Nanobody design against a Lymnaeoidea ubiquitin-like domain-containing protein

The target is a ubiquitin-like domain-containing protein from Lymnaeoidea, possibly just one domain of it: MMSGDAVRYCRIEFHCQINQRTISLHQADCGTLTRIMNLKKDLENVFGLPPDQQEWYIREIQLHNEQNLQYYGIKDNSGNRNPFKIFVKNR

The starting nanobody, numbered sequentially, is: QVQLVESGGGLVQAGGSLRLSCAASGSLFDLKLLGWYRQAPGKQRELVAAISRHDLIIYADSVKGRFTLSRDNAKNTVYLQMNSLKPEDTAVYYCNVVLRPSYWGQGTQVTVSS

Predicted starting complex, target first:
Amino acid sequence: MMSGDAVRYCRIEFHCQINQRTISLHQADCGTLTRIMNLKKDLENVFGLPPDQQEWYIREIQLHNEQNLQYYGIKDNSGNRNPFKIFVKNR
Amino acid sequence: QVQLVESGGGLVQAGGSLRLSCAASGSLFDLKLLGWYRQAPGKQRELVAAISRHDLIIYADSVKGRFTLSRDNAKNTVYLQMNSLKPEDTAVYYCNVVLRPSYWGQGTQVTVSS
Repeated sequence: MMSGDAVRYCRIEFHCQINQRTISLHQADCGTLTRIMNLKKDLENVFGLPPDQQEWYIREIQLHNEQNLQYYGIKDNSGNRNPFKIFVKNR
Repeated sequence: QVQLVESGGGLVQAGGSLRLSCAASGSLFDLKLLGWYRQAPGKQRELVAAISRHDLIIYADSVKGRFTLSRDNAKNTVYLQMNSLKPEDTAVYYCNVVLRPSYWGQGTQVTVSS
């Protein structure tokens, strides 16, 4: 999908804890302006959780569905190579 | 019906690179999720990388940091750039759309020699 500028991606590690199991994606590239709800929808089958049961956190800050990663200061990190870590908890 | 044709495989030495192409004969915009899979002899087909319509790209742990998936909407094509190839990457690689899992093309052979 074309906008007017190239999509800016950030590299994310996801760690989803369901009971005593952890499902990890150690490399995901997420558009920084994509709504978090849409990312949750894309990952529903990966985590086995519908979007309304996925709570996303960076450290202790919860990421809300109507925002994007850039809103939380998660920017293009292609030059840094260290991924941001998002923890997903089952609700 | 959308047809997906894989190409770009070949023989390469370990540490080498290849770029695979998945060309669609129909519109990629109507597709929800497009993925590259691979199947080594005697093993089940496994997902390697996938790209969504919402600008999400995911990768299997086994290819972390080595493979890059991209999409060219003007050419209706998805590319898998494979760097730092290992003998364990030897497989037939397939491109497929999750919405229609029963269709599989011929695939493209990737052989990585040690």

Structures and outcomes alike are computed predictions, with nothing measured in the lab.

The first round makes I58→T in CDR2, where the isoleucine grazes the target's L25, Q27, A28, L43 and V46. Following the change, the complex is predicted to be less stable. No reliable pose emerges, but a smaller, polar side chain probably suits this largely hydrophobic patch poorly.

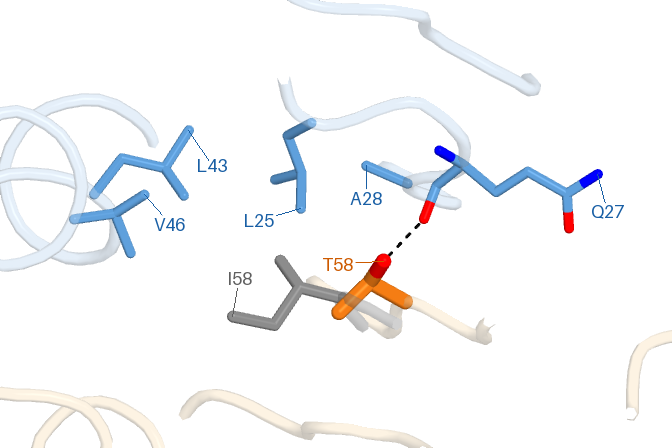
I58→T, with the old side chain gray, the new one orange, and target L25, Q27, A28, L43 and V46 blue. In every panel, a dashed line is a polar contact in that particular model; only those that persist from model to model count as bonds in the text.

Next comes S52→N, at a CDR2 serine that sits against the target's D42 and hydrogen-bonds to it. The predicted outcome for binding is a steep decline. The variant cannot be placed with confidence. Asparagine can donate hydrogen bonds too, so the trouble may be its extra bulk.

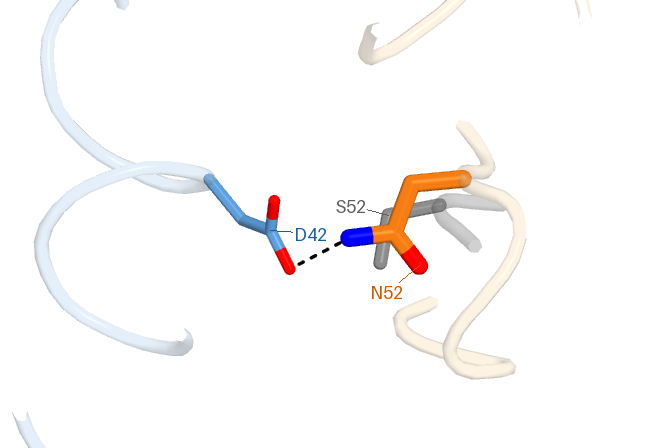
S52→N beside target D42.

D55→R replaces a CDR2 aspartate that rests on the target's V7 and Y9 and pairs its backbone with that of G31. Swapped into the parent sequence, it leaves predicted binding about the same and is not kept. Arginine makes the same contacts, suggesting that charge matters little here.

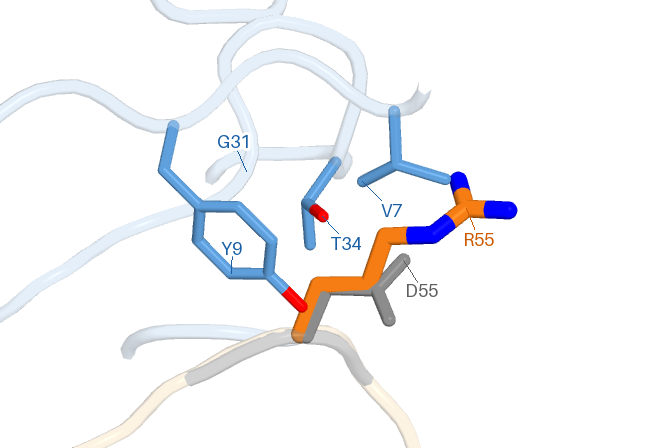
D55→R with target V7, Y9, G31 and T34.

I58→P returns to the isoleucine lying lightly against the target's L25, Q27, A28, L43 and V46. This variant is expected to bind more loosely. Proline brushes only Q27 and A28, the pose shifts, and binder Y59 and D61 lose their packing on target Q27 and H26. Again the hydrophobic patch seems poorly covered, and proline may also strain the backbone.

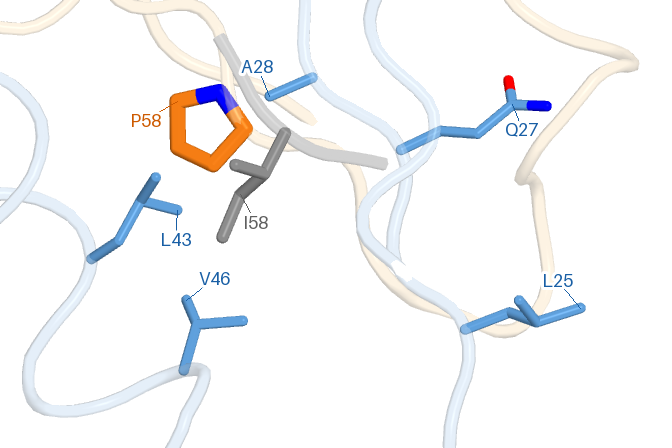
I58→P with target L25, Q27, A28, L43 and V46.

Y59→A trims a CDR2 tyrosine that lies against the target's Q27 and shares a backbone hydrogen bond with it. The modelled interaction is essentially unaffected, and the parent sequence stays. Alanine hardly reaches Q27, but the binder resettles, losing some contacts while its K32, D55 and L56 gain others with target D42, T34 and C30, respectively. These may compensate.

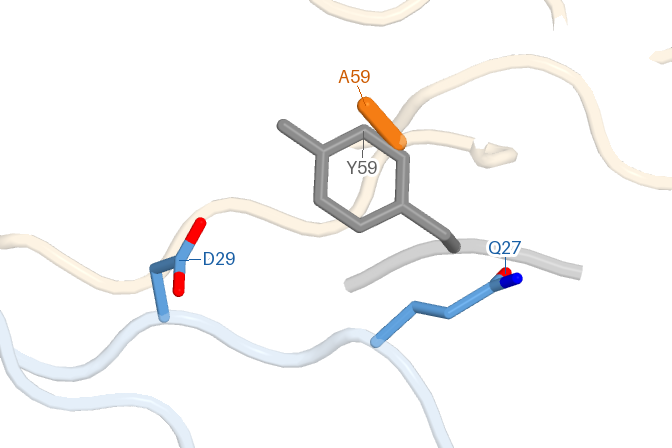
Y59→A with target Q27 and D29.

L56→R changes the CDR2 leucine nestled against L39, D42 and L43 of the target's helix. The predicted complex is far less stable, with no dependable pose. Despite the nearby aspartate, this spot is probably too hydrophobic and confined for a long, charged side chain.

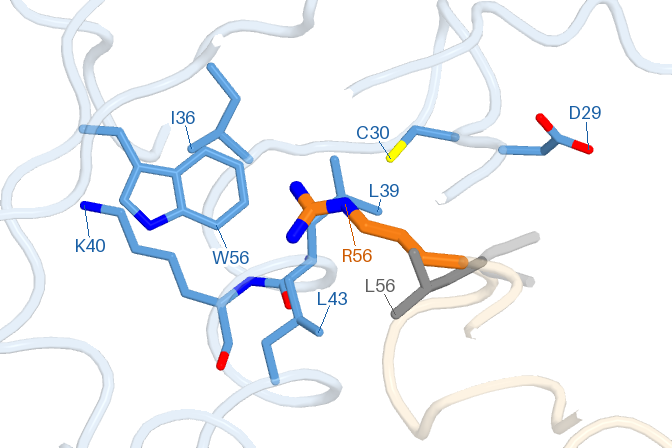
L56→R laid onto the parent's pose, with target D29, C30, I36, L39, K40, L43 and W56.

In H54→K, the outgoing CDR2 histidine contacts the target's N38 and D42, hydrogen-bonds to D42, and makes a backbone hydrogen bond to T34. The result is a large decline in computed binding. No trustworthy pose remains. A positive charge near D42 is apparently no substitute for the ring's shape and hydrogen-bond geometry.

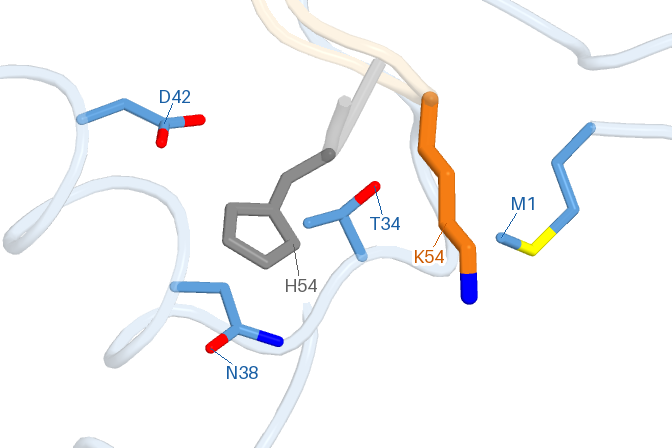
H54→K laid onto the parent's pose, with target M1, T34, N38 and D42.

I57→F enlarges a CDR2 residue that leans on the target's Y9 and pairs backbones with D29. The change does not appreciably alter predicted binding and is set aside. Phenylalanine keeps both contacts and adds packing against D29. In the shifted pose, binder K64 forms a salt bridge with target D29 but approaches the like-charged R11, and binder Y59 loses its backbone bond to target Q27, so gains and losses plausibly cancel.

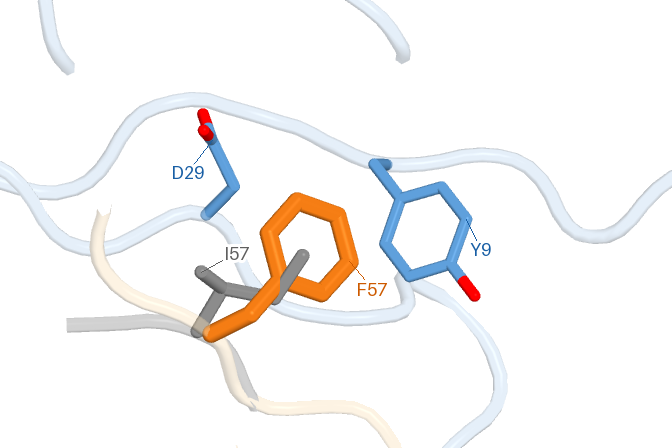
I57→F with target Y9 and D29.

D55→G removes the side chain from the residue that lies on the target's V7 and Y9 and bonds to the G31 backbone. The modelled complex is less stable. Glycine only skims target Y9 and D29, while binder H54 loses its bond to target T34 and binder I57 comes off Y9. A side chain here may both supply packing and steady the loop.

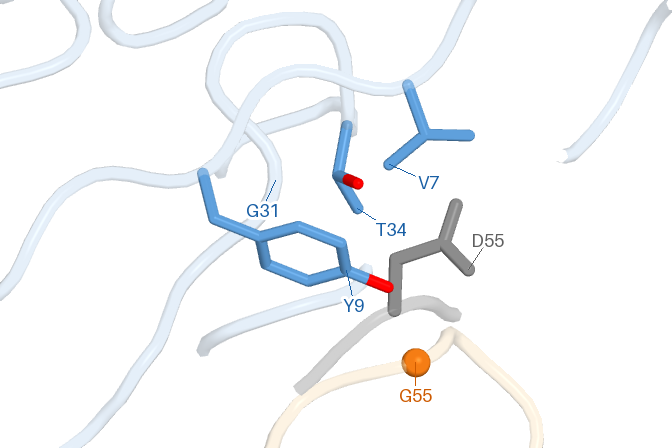
D55→G with target V7, Y9, G31 and T34.

The next round makes F29→L in CDR1, where the phenylalanine has no lasting contact with the target. The predicted outcome is an improvement, and F29→L enters the parent sequence. Leucine has no lasting contact either, so the contacts do not explain the gain.

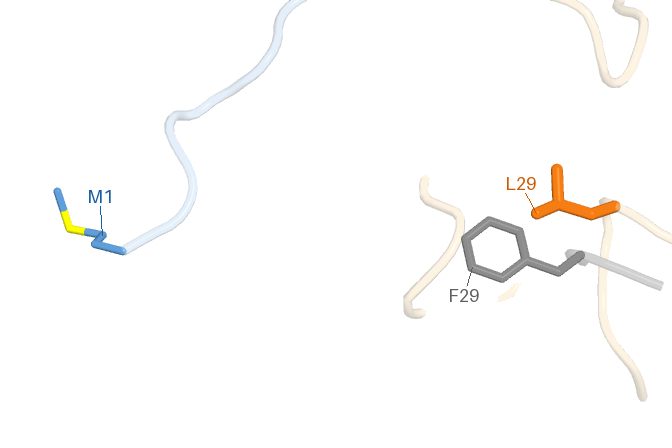
F29→L with target M1.

L33→F, also in CDR1, replaces a leucine that just reaches the target's D42. Placed in the new parent sequence, it boosts predicted binding and is carried forward. The ring settles against D42, binder D55 gains a hydrogen bond to target Y9, and binder K64 meets target H26. The larger side chain likely fills a gap beside the helix.

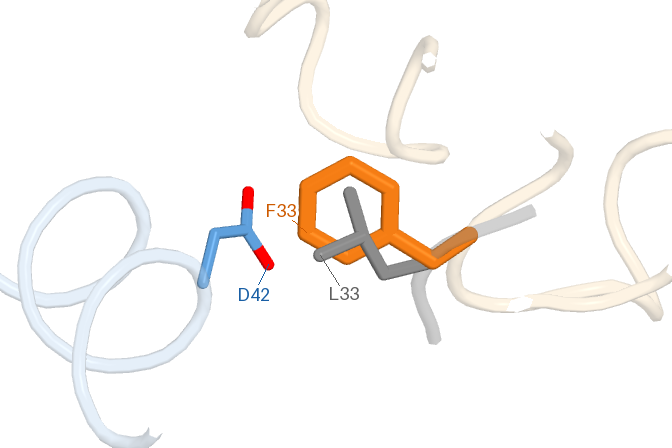
L33→F beside target D42.

R100→D reverses the charge of a CDR3 residue with no consistent target contact. This variant is predicted to bind more loosely than the parent sequence. Aspartate also stays clear of the target, and although binder K64 loses its packing on target H26, the cause is unclear.

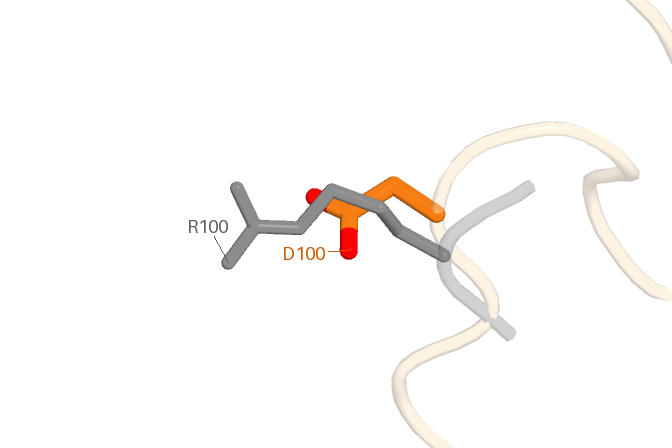
R100→D, with no target residue close enough to draw.

I51→T alters a CDR2 isoleucine that only brushes the target's Y9. The computed interaction suffers badly. Threonine has no steady contact, binder D55 loses its hydrogen bond to Y9, and binder I57 loses its packing against target D29. So large an effect from so slight a contact suggests that isoleucine supports the loop from within.

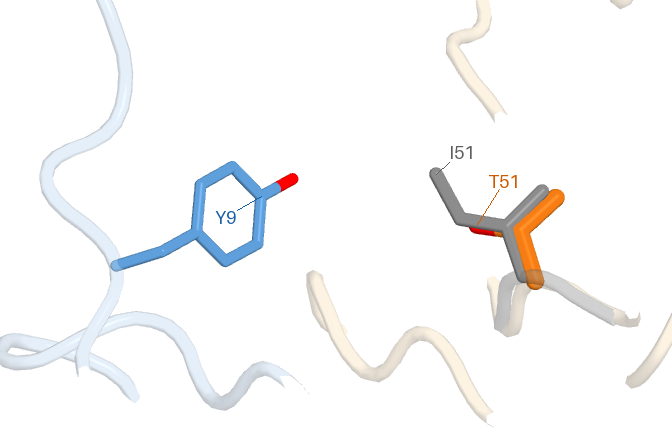
I51→T near target Y9.

L99→Q changes a CDR3 leucine that rests against the target's N45. Afterward the predicted complex is about equally stable, and leucine stays. Glutamine scarcely touches N45, which suggests that this contact contributes little.

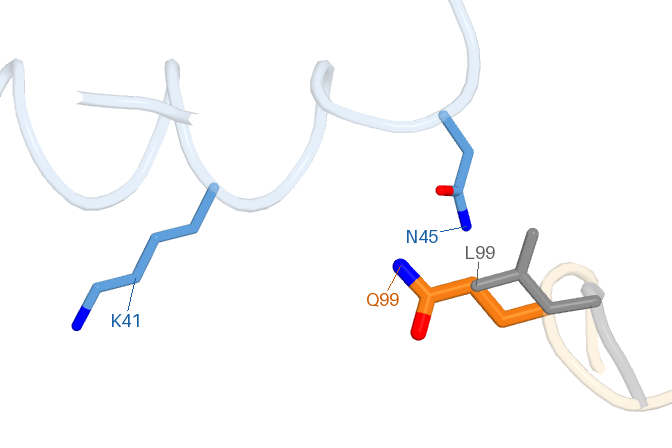
L99→Q with target K41 and N45.

P101→R replaces a CDR3 proline that makes no regular contact with the target. The outcome for modelled binding is an improvement, so it joins F29→L + L33→F in the parent sequence. Arginine makes no regular contact either, and binder D55 and L99 actually lose their hydrogen bond to target Y9 and packing on target N45, respectively. The contacts leave the gain unexplained.

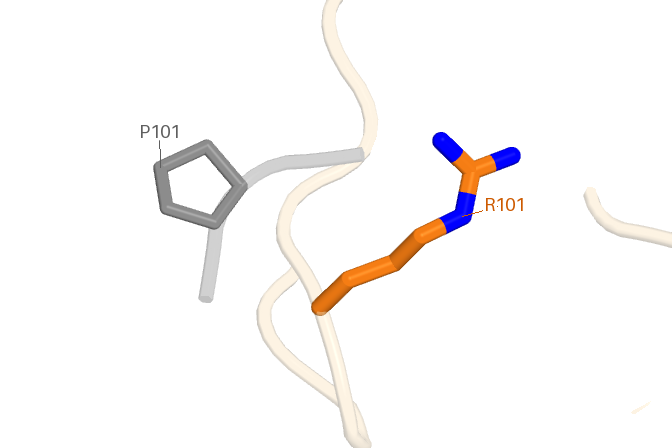
P101→R, with the old binder laid onto the new pose and no target residue close enough to draw.

L56→I puts an isomer in place of the leucine against the target's L39, D42 and L43. In the updated parent sequence, it severely impairs predicted binding. Isoleucine keeps L39 and L43 but trades D42 for C30, and the pose shifts. Despite some new hydrogen bonds, binder F33 and D55 lose their packing on target D42 and V7, and binder H54 its bond to target T34. The site appears to select for shape as well as hydrophobicity.

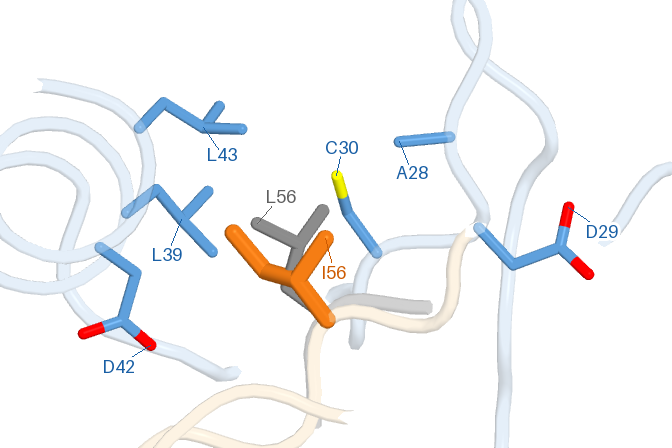
L56→I with target A28, D29, C30, L39, D42 and L43.

L56→T tries a small polar residue at that same contact with the target's L39, D42 and L43. The variant is expected to bind much more loosely. Threonine hydrogen-bonds to D42 but gives up L39, and binder D55 and Y59 lose their backbone pairing with target G31 and Q27. The new bonds apparently cannot replace leucine's fit.

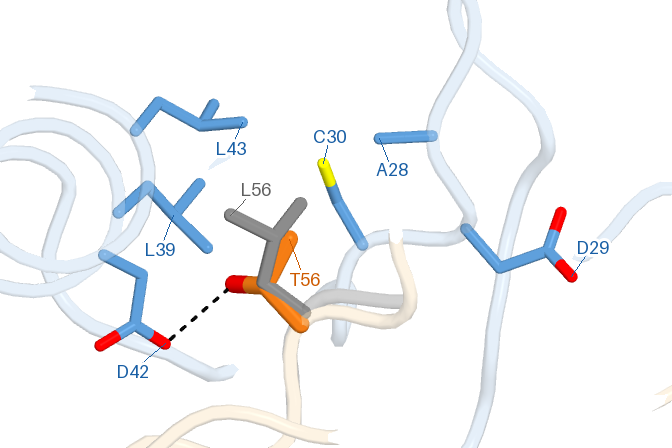
L56→T with target A28, D29, C30, L39, D42 and L43.

D55→G is now tried in the current parent sequence, where aspartate still contacts the target's V7, Y9 and G31. The predicted interaction suffers again. Glycine merely grazes target Y9, D29 and D42. Binder F33 and H54 find new contacts, but H54 loses its bond to target T34 and binder I57 slips off target Y9 and D29, consistent with a less well-seated loop.

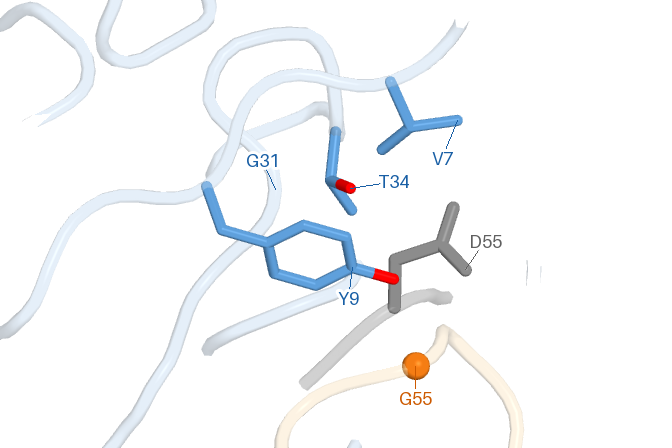
D55→G in the current parent sequence, with target V7, Y9, G31 and T34.

S52→V revisits the serine that touches and hydrogen-bonds to the target's D42. Following this change, the modelled complex is far less stable, and no convincing pose is found. Valine lacks the hydroxyl and, like asparagine, is bulkier than serine, so the position probably needs a very small hydrogen-bond donor.

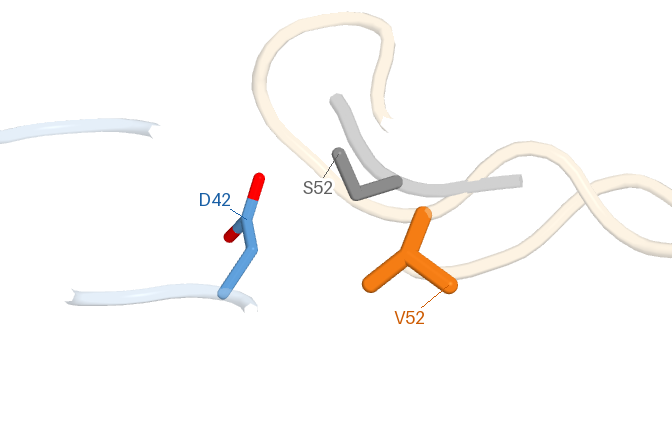
S52→V beside target D42.

The best design is F29→L + L33→F + P101→R, which has a confidently modelled interface and is predicted to bind far better than the start: QVQLVESGGGLVQAGGSLRLSCAASGSLLDLKFLGWYRQAPGKQRELVAAISRHDLIIYADSVKGRFTLSRDNAKNTVYLQMNSLKPEDTAVYYCNVVLRRSYWGQGTQVTVSS

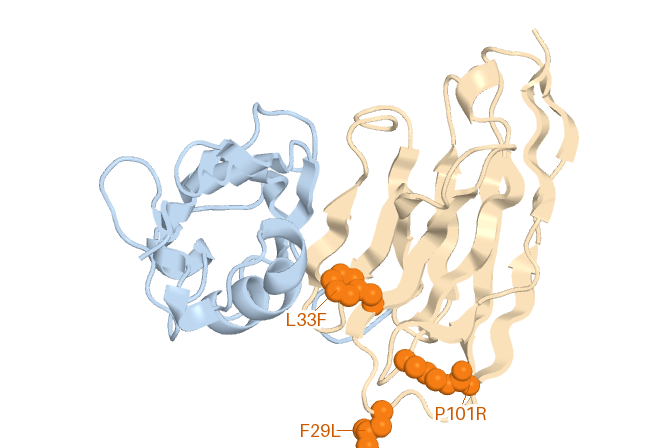
The final complex, with the target pale blue, the binder pale orange, and the side chains from F29→L + L33→F + P101→R as orange spheres.

The predictions favor a binder whose CDR2 grips the target's helix around D42 while pairing backbones with Q27, D29 and G31. On the helix side, they call for a small hydroxyl at binder position 52, histidine at 54 and leucine at 56, helped by an aromatic ring at 33. Binder position 55 needs a side chain to lie on target V7 and Y9, though either charge serves, and isoleucine is preferred at 51 and 58. Binder positions 57 and 59 are more forgiving, accepting phenylalanine and alanine, while framework D61, K64 and G65 extend the interface to target H26 and Q27.

The predictions disfavor extra bulk at binder position 52, lysine at 54, glycine at 55, charged or beta-branched residues at 56, threonine at 51 or 58, proline at 58 and aspartate at 100. No CDR2 change tried improves predicted binding. The gains come from outside that loop, including leucine at 29 and arginine at 101, which help without steadily touching the target.